# Redesigning a Nanobody Against DUF2246 Domain Containing Protein

The target is DUF2246 domain containing protein, from Arthropoda. Residues are numbered sequentially along each chain shown.

Target sequence: MPNPQSFIEEQQENLHCEAHECPLLLVKDFQELFPHSNVNLANGLTVLTITHKTENDMSVWSKEVNLEREKLLEKFVSTAQRMCVYLKETQRMCVYLKESGYWADFVDPSSGRPYYGDYTPATFFETDDRYRRFGFEIEDLGCCKVVSHKRWGTNAFVGALFTNATHNSDVVQRLVITLDD

Starting nanobody sequence: DVQLVESGGGLVQAGGSLRVSCAASGRTFIILAMGWFRQAPGKEREFVAAINLITDKTYYADSVKGRFTISRDSAKNTVYLQMNSLKPEDTAVYYCAAAEWLRRSGRMLTSDVAYWGQGTQVTVSS

Structure prediction before any mutation:
Amino acid sequence: MPNPQSFIEEQQENLHCEAHECPLLLVKDFQELFPHSNVNLANGLTVLTITHKTENDMSVWSKEVNLEREKLLEKFVSTAQRMCVYLKETQRMCVYLKESGYWADFVDPSSGRPYYGDYTPATFFETDDRYRRFGFEIEDLGCCKVVSHKRWGTNAFVGALFTNATHNSDVVQRLVITLDD
Amino acid sequence: DVQLVESGGGLVQAGGSLRVSCAASGRTFIILAMGWFRQAPGKEREFVAAINLITDKTYYADSVKGRFTISRDSAKNTVYLQMNSLKPEDTAVYYCAAAEWLRRSGRMLTSDVAYWGQGTQVTVSS
């Protein structure tokens, strides 16, 4: 019979990763965000959403919320960088003779703009209405908007990573499984 | 291919400490998890510890929690296992392991391991 501690860690799920095939209607918008990606995103674009469960309710304006947001921004950037290295390098070894690895970039949540790509006027902020196409709700509080996660409600911080690796490919699914706790 | 080379094994008295290292080389970008297993004579290889190479989360077998610490140096593709408060029961060959993914529980199964090191002997005298 399992002891009580064996049940506690599963109730503290803190990170959720999902891979989505980008809807064709949105591919043009995201091509404008990454115009110098060297890949034709119309041939396939995957959006990986990376969501942290937050201790504070992100619909509230406070110093504590701001500090947590900054901490989670740093965590997201570190995680997304490692995922990009993996995606960029994995294909490189498999097709070492002729092709480069997968393209990957992510949006810096603080600016709404590409982390690796050049500045563009296009943005994708953490409260962007297009997150509704990736399984989120966007709640309008009058003064502002907040993202709502299906498991954690407004206790969530989301970032997005983009790649031309297919959403159901082994390389993407290994990342999803490894990140999702 | 990925090659894993362990070092740092040896003889230590009970209550002592030892650190083993595992250096990864080759196509290391394809591994998303690294860890340690150990095998005492006549026993099956058992899980000791793992580290998620994307999130840095660490996981331990119950028998070593609080005594062993897994860590990494990303600049050198090296993973360490710091072993404190060693017991004679910790005597084993310690194997570095690498996997192309990590299950949600963080426990690596031998079937999940894509690459193994040659092993390093740790002997704890009473």

Everything that follows, structures and binding changes alike, is computed by models from predicted complexes; none of it has been measured.

## I30S + A99P

The first round makes two substitutions in the binder. In CDR1, I30 only grazes the target's Y86 and T90; in CDR3, A99 has no steady contact at all.

Variant I30S + A99P, scored against the target: a predicted loss in affinity. The starting design remains the incumbent.

S30 still grazes Y86 but no longer reaches T90, and P99 touches nothing steadily. The larger changes are elsewhere. The binder shifts, L32 loses its packing on the target's L175, and E100 loses both its packing on R174 and its salt bridge with it. The loss of that charge pairing probably matters most, though the round cannot say which substitution causes it.

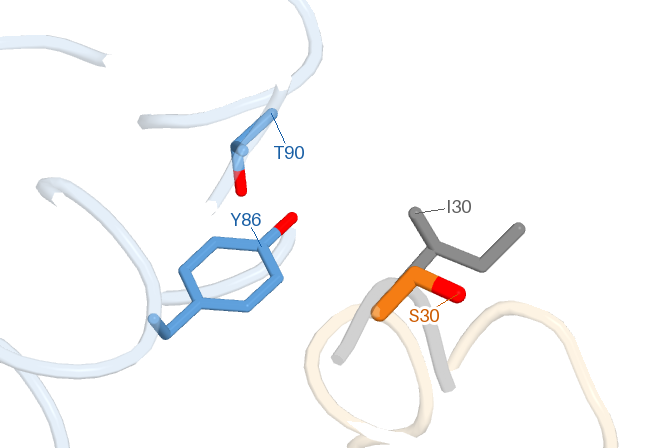
I30S beside the target's Y86 and T90, with the old side chain in gray, the new one in orange and the target's residues in blue. Throughout, dashed lines are the polar contacts of just the one model drawn; only those that persist from model to model count as bonds in the text.

## I54T + K57Q

Both substitutions fall in CDR2. I54 packs on the target's R82 and L179, and its backbone hydrogen-bonds to R82. K57 forms a salt bridge with D181.

Here's what I54T + K57Q does to this binder: it lowers predicted affinity by a large margin. The incumbent stays.

The model finds no placement for this variant that can be trusted, so its new contacts cannot be read. The likely reason lies in what is removed: glutamine has no charge to pair with D181, and threonine offers less nonpolar surface than isoleucine. The two effects are not separated.

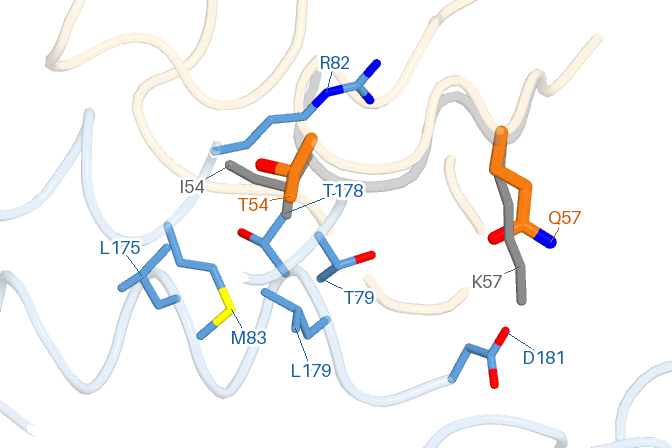
I54T and K57Q laid onto the earlier design's pose, near the target's R82, L179 and D181.

## L32F + L53G

L32, in CDR1, packs on four target residues: Y86, R174, L175 and T178. L53, in CDR2, just brushes R82.

L32F + L53G is worth a look, because it is predicted to impair binding to the target severely. The incumbent is unchanged.

F32 keeps Y86 and L175 but loses R174 and T178. G53 gains a backbone hydrogen bond to R82. As the binder shifts, E100 stops packing on R174, L102 loses its backbone hydrogen bond to T178, and R104 leaves D181. The one gained bond probably does not make up for so much lost contact.

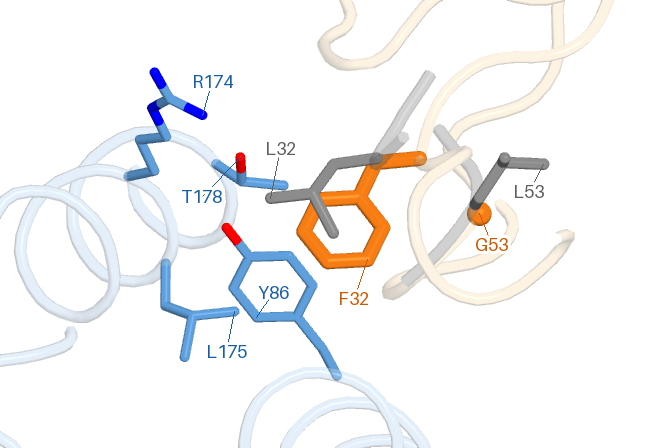
L32F and L53G, with the target's Y86, R174, L175 and T178.

## A99M + A114D

Here two CDR3 alanines are replaced, one by a larger nonpolar residue and one by an acid. Neither alanine has a steady contact with the target.

As for A99M + A114D, the binder is predicted to end up binding about as well as before. With no gain to carry forward, the incumbent stays.

M99 and D114 make no steady contact either. Nearby, I54 adds packing on T178, while E100 loses its packing on R174, L102 its hydrogen bond to T178, and R104 its packing on D181. The contacts do not explain why these losses appear to cost nothing.

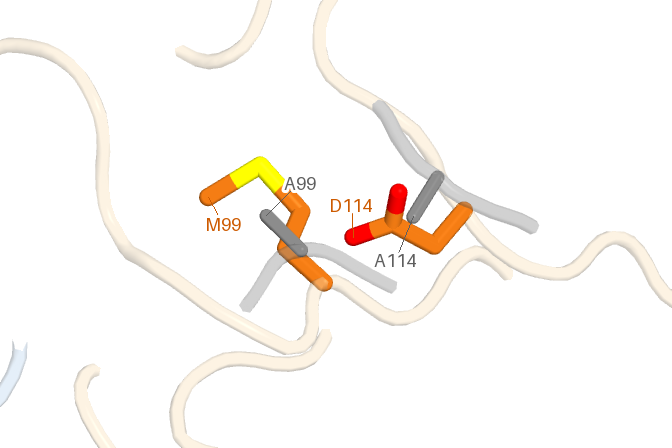
A99M and A114D, with no target residue close enough to be drawn.

## I31V + I54L

I31, in CDR1, has no steady target contact. I54 returns to the test, this time exchanged for another nonpolar residue of the same size.

Taken alone, the I31V + I54L variant may well bind the target more tightly than the incumbent, according to the prediction. It becomes the new incumbent, and both substitutions are carried forward.

V31 still touches nothing steadily. L54 keeps its packing on R82 and L179 and adds M83 and T178; its backbone now hydrogen-bonds to T79 as well as R82. L53 also gains a backbone bond to R82. E100 and R104 lose packing, but E100 keeps its salt bridge with R174. Leucine's different branching probably lets it cover more of this nonpolar patch.

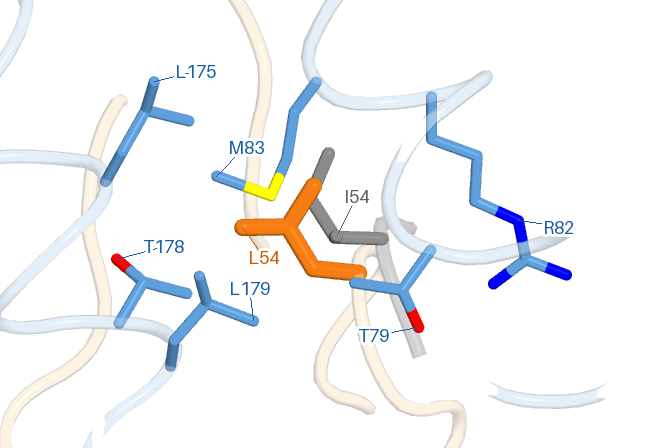
I54L among the target's T79, R82, M83, T178 and L179.

## F29K + W101M

F29, in CDR1, packs on the target's E89. W101, in CDR3, packs on R174 and I177.

Entry for F29K + W101M; relative to the incumbent, predicted binding deteriorates sharply. The incumbent holds.

The variant has no reliable modelled placement, so neither new side chain can be assigned contacts. Lysine's charge might have been expected to suit E89, but any such benefit does not rescue the pair. Losing two aromatic surfaces at once is a plausible cause, with the blame unassigned.

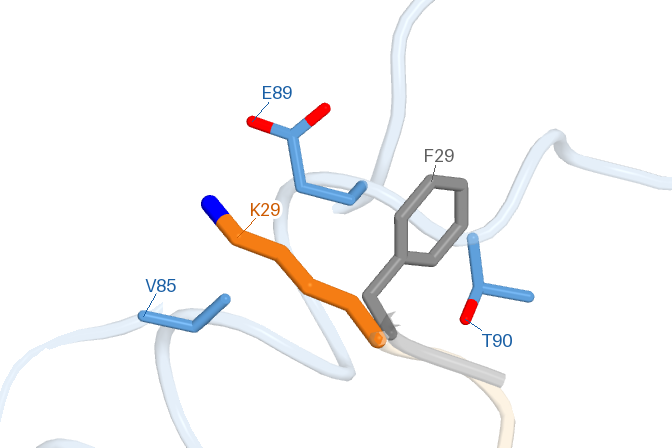
F29K laid onto the earlier design's pose, near the target's V85, E89 and T90.

## L54P + E100D

L54 now packs on R82, M83, T178 and L179, with backbone hydrogen bonds to T79 and R82. E100 holds its salt bridge with R174.

Variant L54P + E100D, scored against the target: a large predicted loss in affinity. The incumbent stays.

P54 keeps the bond to T79 and the packing on R82 and L179, but loses M83, T178 and the bond to R82. D100 keeps the salt bridge and even packs on R174. The binder shifts, and D56 loses its salt bridge with R82. Since the contacts at position 100 survive, the damage more likely starts in CDR2, where proline has no backbone N–H to offer a hydrogen bond.

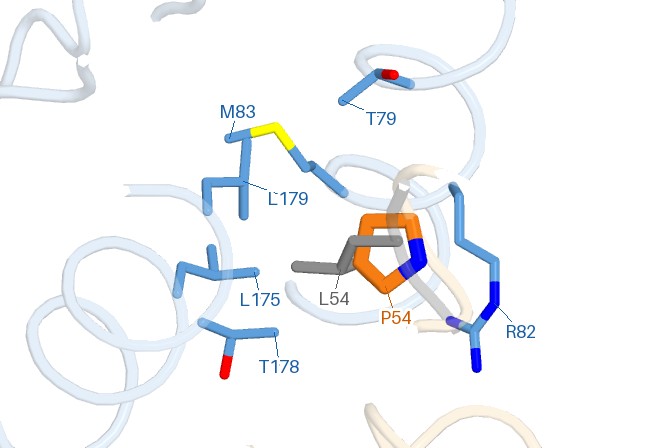
L54P with the target's T79, R82, M83, T178 and L179.

## L32I + L102Y

L32 still packs on Y86, R174, L175 and T178. L102, in CDR3, hydrogen-bonds to T178 through its backbone.

Here's what L32I + L102Y does to this binder: it is predicted to lower affinity greatly. The incumbent is kept.

I32 touches only Y86 and T178. Y102 keeps the backbone bond and adds packing on T178, yet the binder shifts. The lost contacts with R174 and L175 are the likelier problem: isoleucine is as nonpolar as leucine but differently shaped.

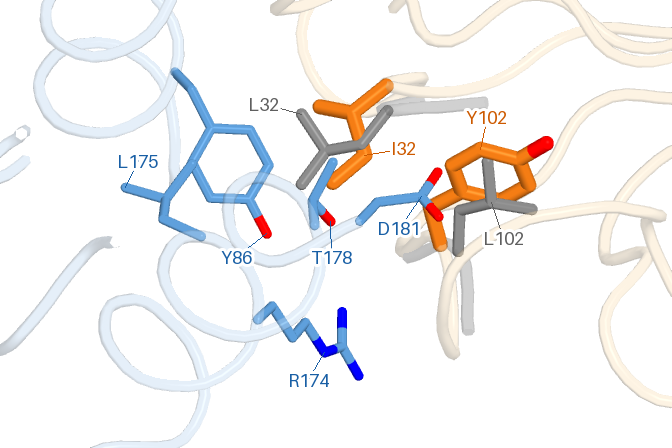
L32I and L102Y near the target's Y86, R174, L175 and T178.

## I30L + T55G + D56R

I30 grazes Y86 and T90. In CDR2, T55 grazes L15, R82 and L179, while D56 forms a salt bridge with R82.

I30L + T55G + D56R is worth a look, because it is predicted to impair binding to the target by a wide margin. The incumbent remains.

No dependable pose emerges, so there are no new contacts to read. D56R is a natural suspect, since it replaces an attraction to R82 with a positive charge facing another positive charge. The round does not isolate it.

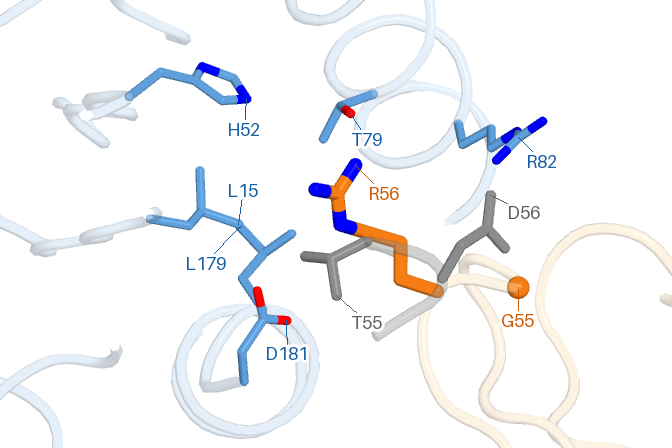
T55G and D56R near the target's L15, R82, L179 and D181.

## L32V + T55V + D56Q

The same CDR2 pair is tested again with different replacements, alongside a smaller nonpolar residue at L32.

As for L32V + T55V + D56Q, the binder is predicted to end up binding worse. The incumbent stays.

V32 keeps Y86 and T178 but loses R174 and L175. V55 gains packing on L15. Q56 has no steady contact, and the pose shifts: F29 and V31 gain backbone hydrogen bonds to R82 while L53 and L54 lose theirs. Uncharged glutamine cannot replace the salt bridge with R82, which probably contributes to the loss.

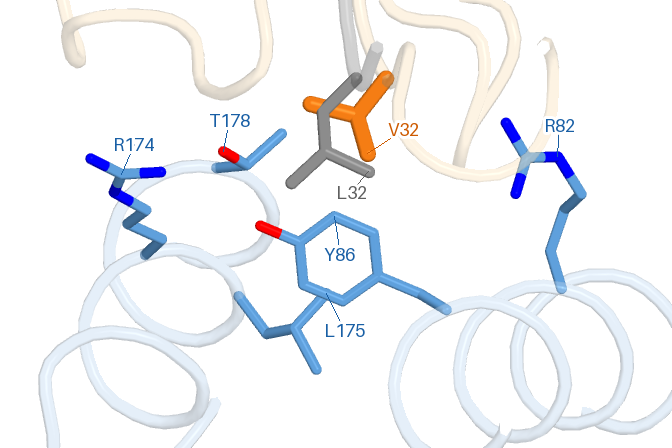
L32V with the target's R82, Y86, R174, L175 and T178.

## L54I + W101R

L54I restores the starting residue at that position. W101R replaces a large aromatic that packs on R174 and I177 with a positive charge.

Taken alone, the L54I + W101R variant may well bind the target far less tightly than the incumbent, by the model's estimate. The incumbent stays.

I54 keeps packing on R82, T178 and L179 but loses M83 and the backbone bond to T79. R101 sits close to R174, like charge beside like charge, and L102 loses its bond to T178. Y59 gains a hydrogen bond to D181. Repulsion at R174 is a likely contributor.

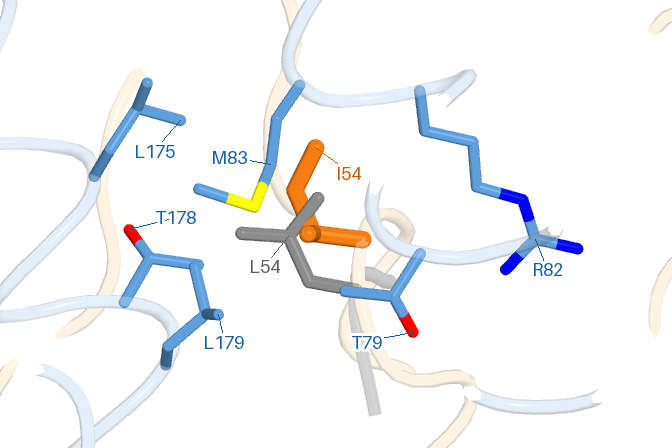
L54I with the target's T79, R82, M83, T178 and L179.

## L53D + L54D + D56E

Three neighbouring CDR2 residues change. L53 hydrogen-bonds to R82 through its backbone, L54 packs across the nonpolar patch, and D56 pairs with R82.

Entry for L53D + L54D + D56E; relative to the incumbent, predicted binding deteriorates drastically. Nothing is carried forward.

The model cannot place this variant with confidence. E56 keeps its negative charge, so the stronger suspicion falls on the two new aspartates, especially at 54, where a charged group replaces nonpolar packing. That remains an inference from a triple change.

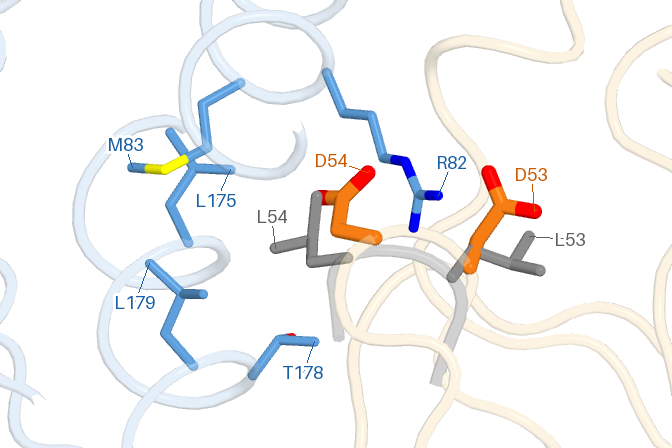
L53D and L54D laid onto the earlier design's pose, near the target's R82, M83, L175, T178 and L179.

## T28I + W101L

T28, in CDR1, has no steady contact. W101 packs on R174 and I177, and is now replaced by a smaller nonpolar residue.

Variant T28I + W101L, scored against the target: a predicted gain in affinity. It becomes the incumbent, with both substitutions carried forward.

I28 still touches nothing steadily, while L101 keeps both of tryptophan's partners. Around them, F29 adds packing on V85, E100 on R174 and R104 on D181. Leucine probably preserves the nonpolar contact while leaving its neighbours room to settle closer.

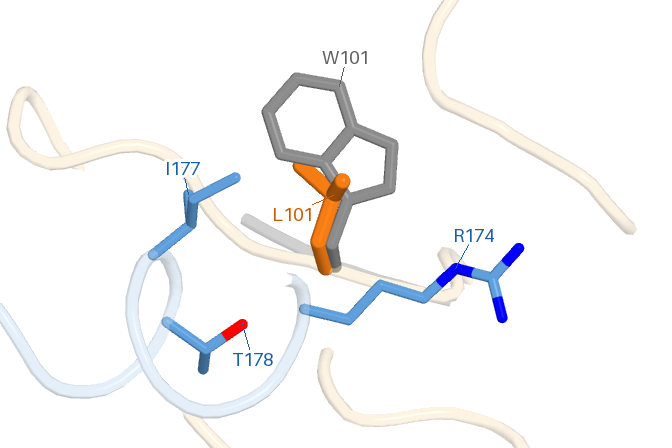
W101L with the target's R174, I177 and T178.

## L32F + L101V

Phenylalanine is tried again at L32, now with a shorter side chain at L101, which packs on R174 and I177.

Here's what L32F + L101V does to this binder: it lowers predicted affinity heavily. The incumbent stays.

F32 keeps all four of leucine's partners and adds R82, so its own contacts do not explain the result. V101 loses I177, probably because it is shorter. The pose shifts, and L53 and L54 lose their backbone bonds to R82.

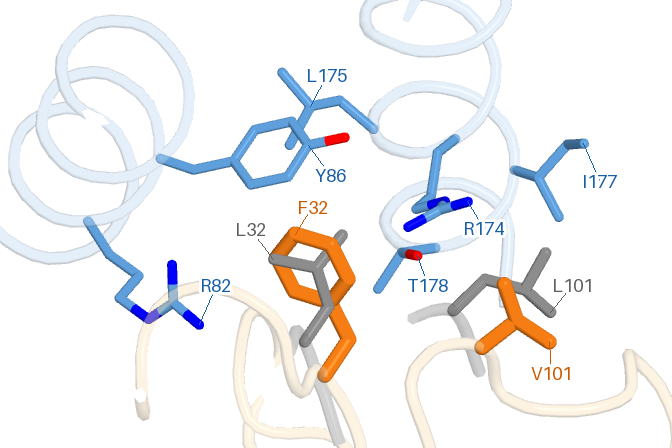
L32F and L101V near the target's R82, Y86, R174, L175, I177 and T178.

## R27Y + I30H + S105R

R27 grazes E89 and Q91, I30 grazes Y86 and T90, and S105, in CDR3, has no steady contact.

R27Y + I30H + S105R is worth a look, because it is predicted to improve binding to the target. All three substitutions join the incumbent.

The side chain of Y27 hydrogen-bonds to the backbone of E89 and Q91. H30 merely grazes Y86. R105 hydrogen-bonds to D181 through its backbone, so its charged side chain earns no clear credit. L54 loses its bond to R82. The new polar contacts likely help, but their shares are unknown.

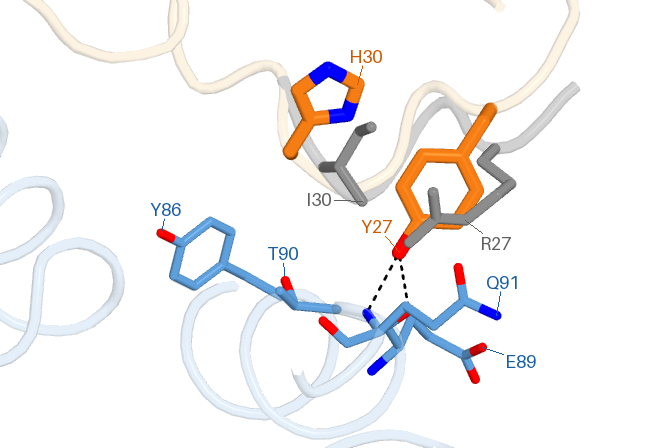
R27Y and I30H near the target's Y86, E89, T90 and Q91.

## The Final Design

The last incumbent is the overall best, carrying R27Y, T28I, I30H, I31V, I54L, W101L and S105R. It is predicted to bind far better than the starting design.

Final nanobody sequence: DVQLVESGGGLVQAGGSLRVSCAASGYIFHVLAMGWFRQAPGKEREFVAAINLLTDKTYYADSVKGRFTISRDSAKNTVYLQMNSLKPEDTAVYYCAAAELLRRRGRMLTSDVAYWGQGTQVTVSS

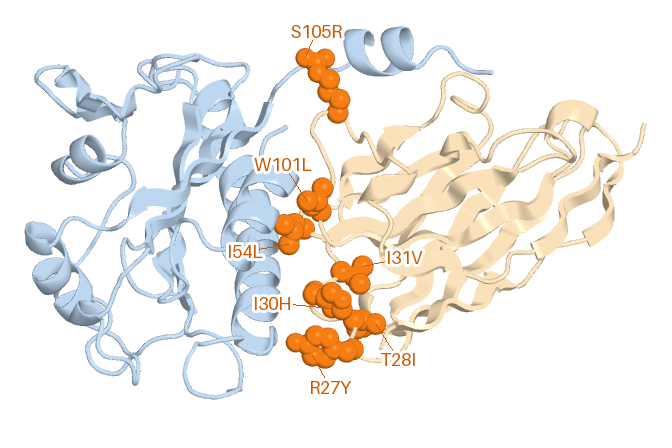
The whole final complex, with the target in pale blue, the binder in pale orange and the side chains that differ from the start as orange spheres.

## What This Target Wants from a Binder

The predictions favor a nonpolar core flanked by well-matched charges. At position 54, leucine suits the patch formed by R82, M83, T178 and L179; threonine, proline, aspartate and a return to isoleucine all appear in losing variants, though always in company. At 32, leucine is the safest choice: phenylalanine, isoleucine and valine each accompany a loss. At 101, a nonpolar side chain that reaches both R174 and I177 is favored, and leucine does this well.

The charged positions call for equal care. Keep D56 opposite R82, K57 opposite D181 and an acid at 100 opposite R174. At 27, tyrosine looks useful for its hydrogen bonds to the target's backbone, though it arrives with two other changes.

Avoid adding positive charge near R82 or R174, or acids at 53 and 54. Positions without steady contacts, such as 31 and 99, offer no clear lesson of their own, because every change there comes with another.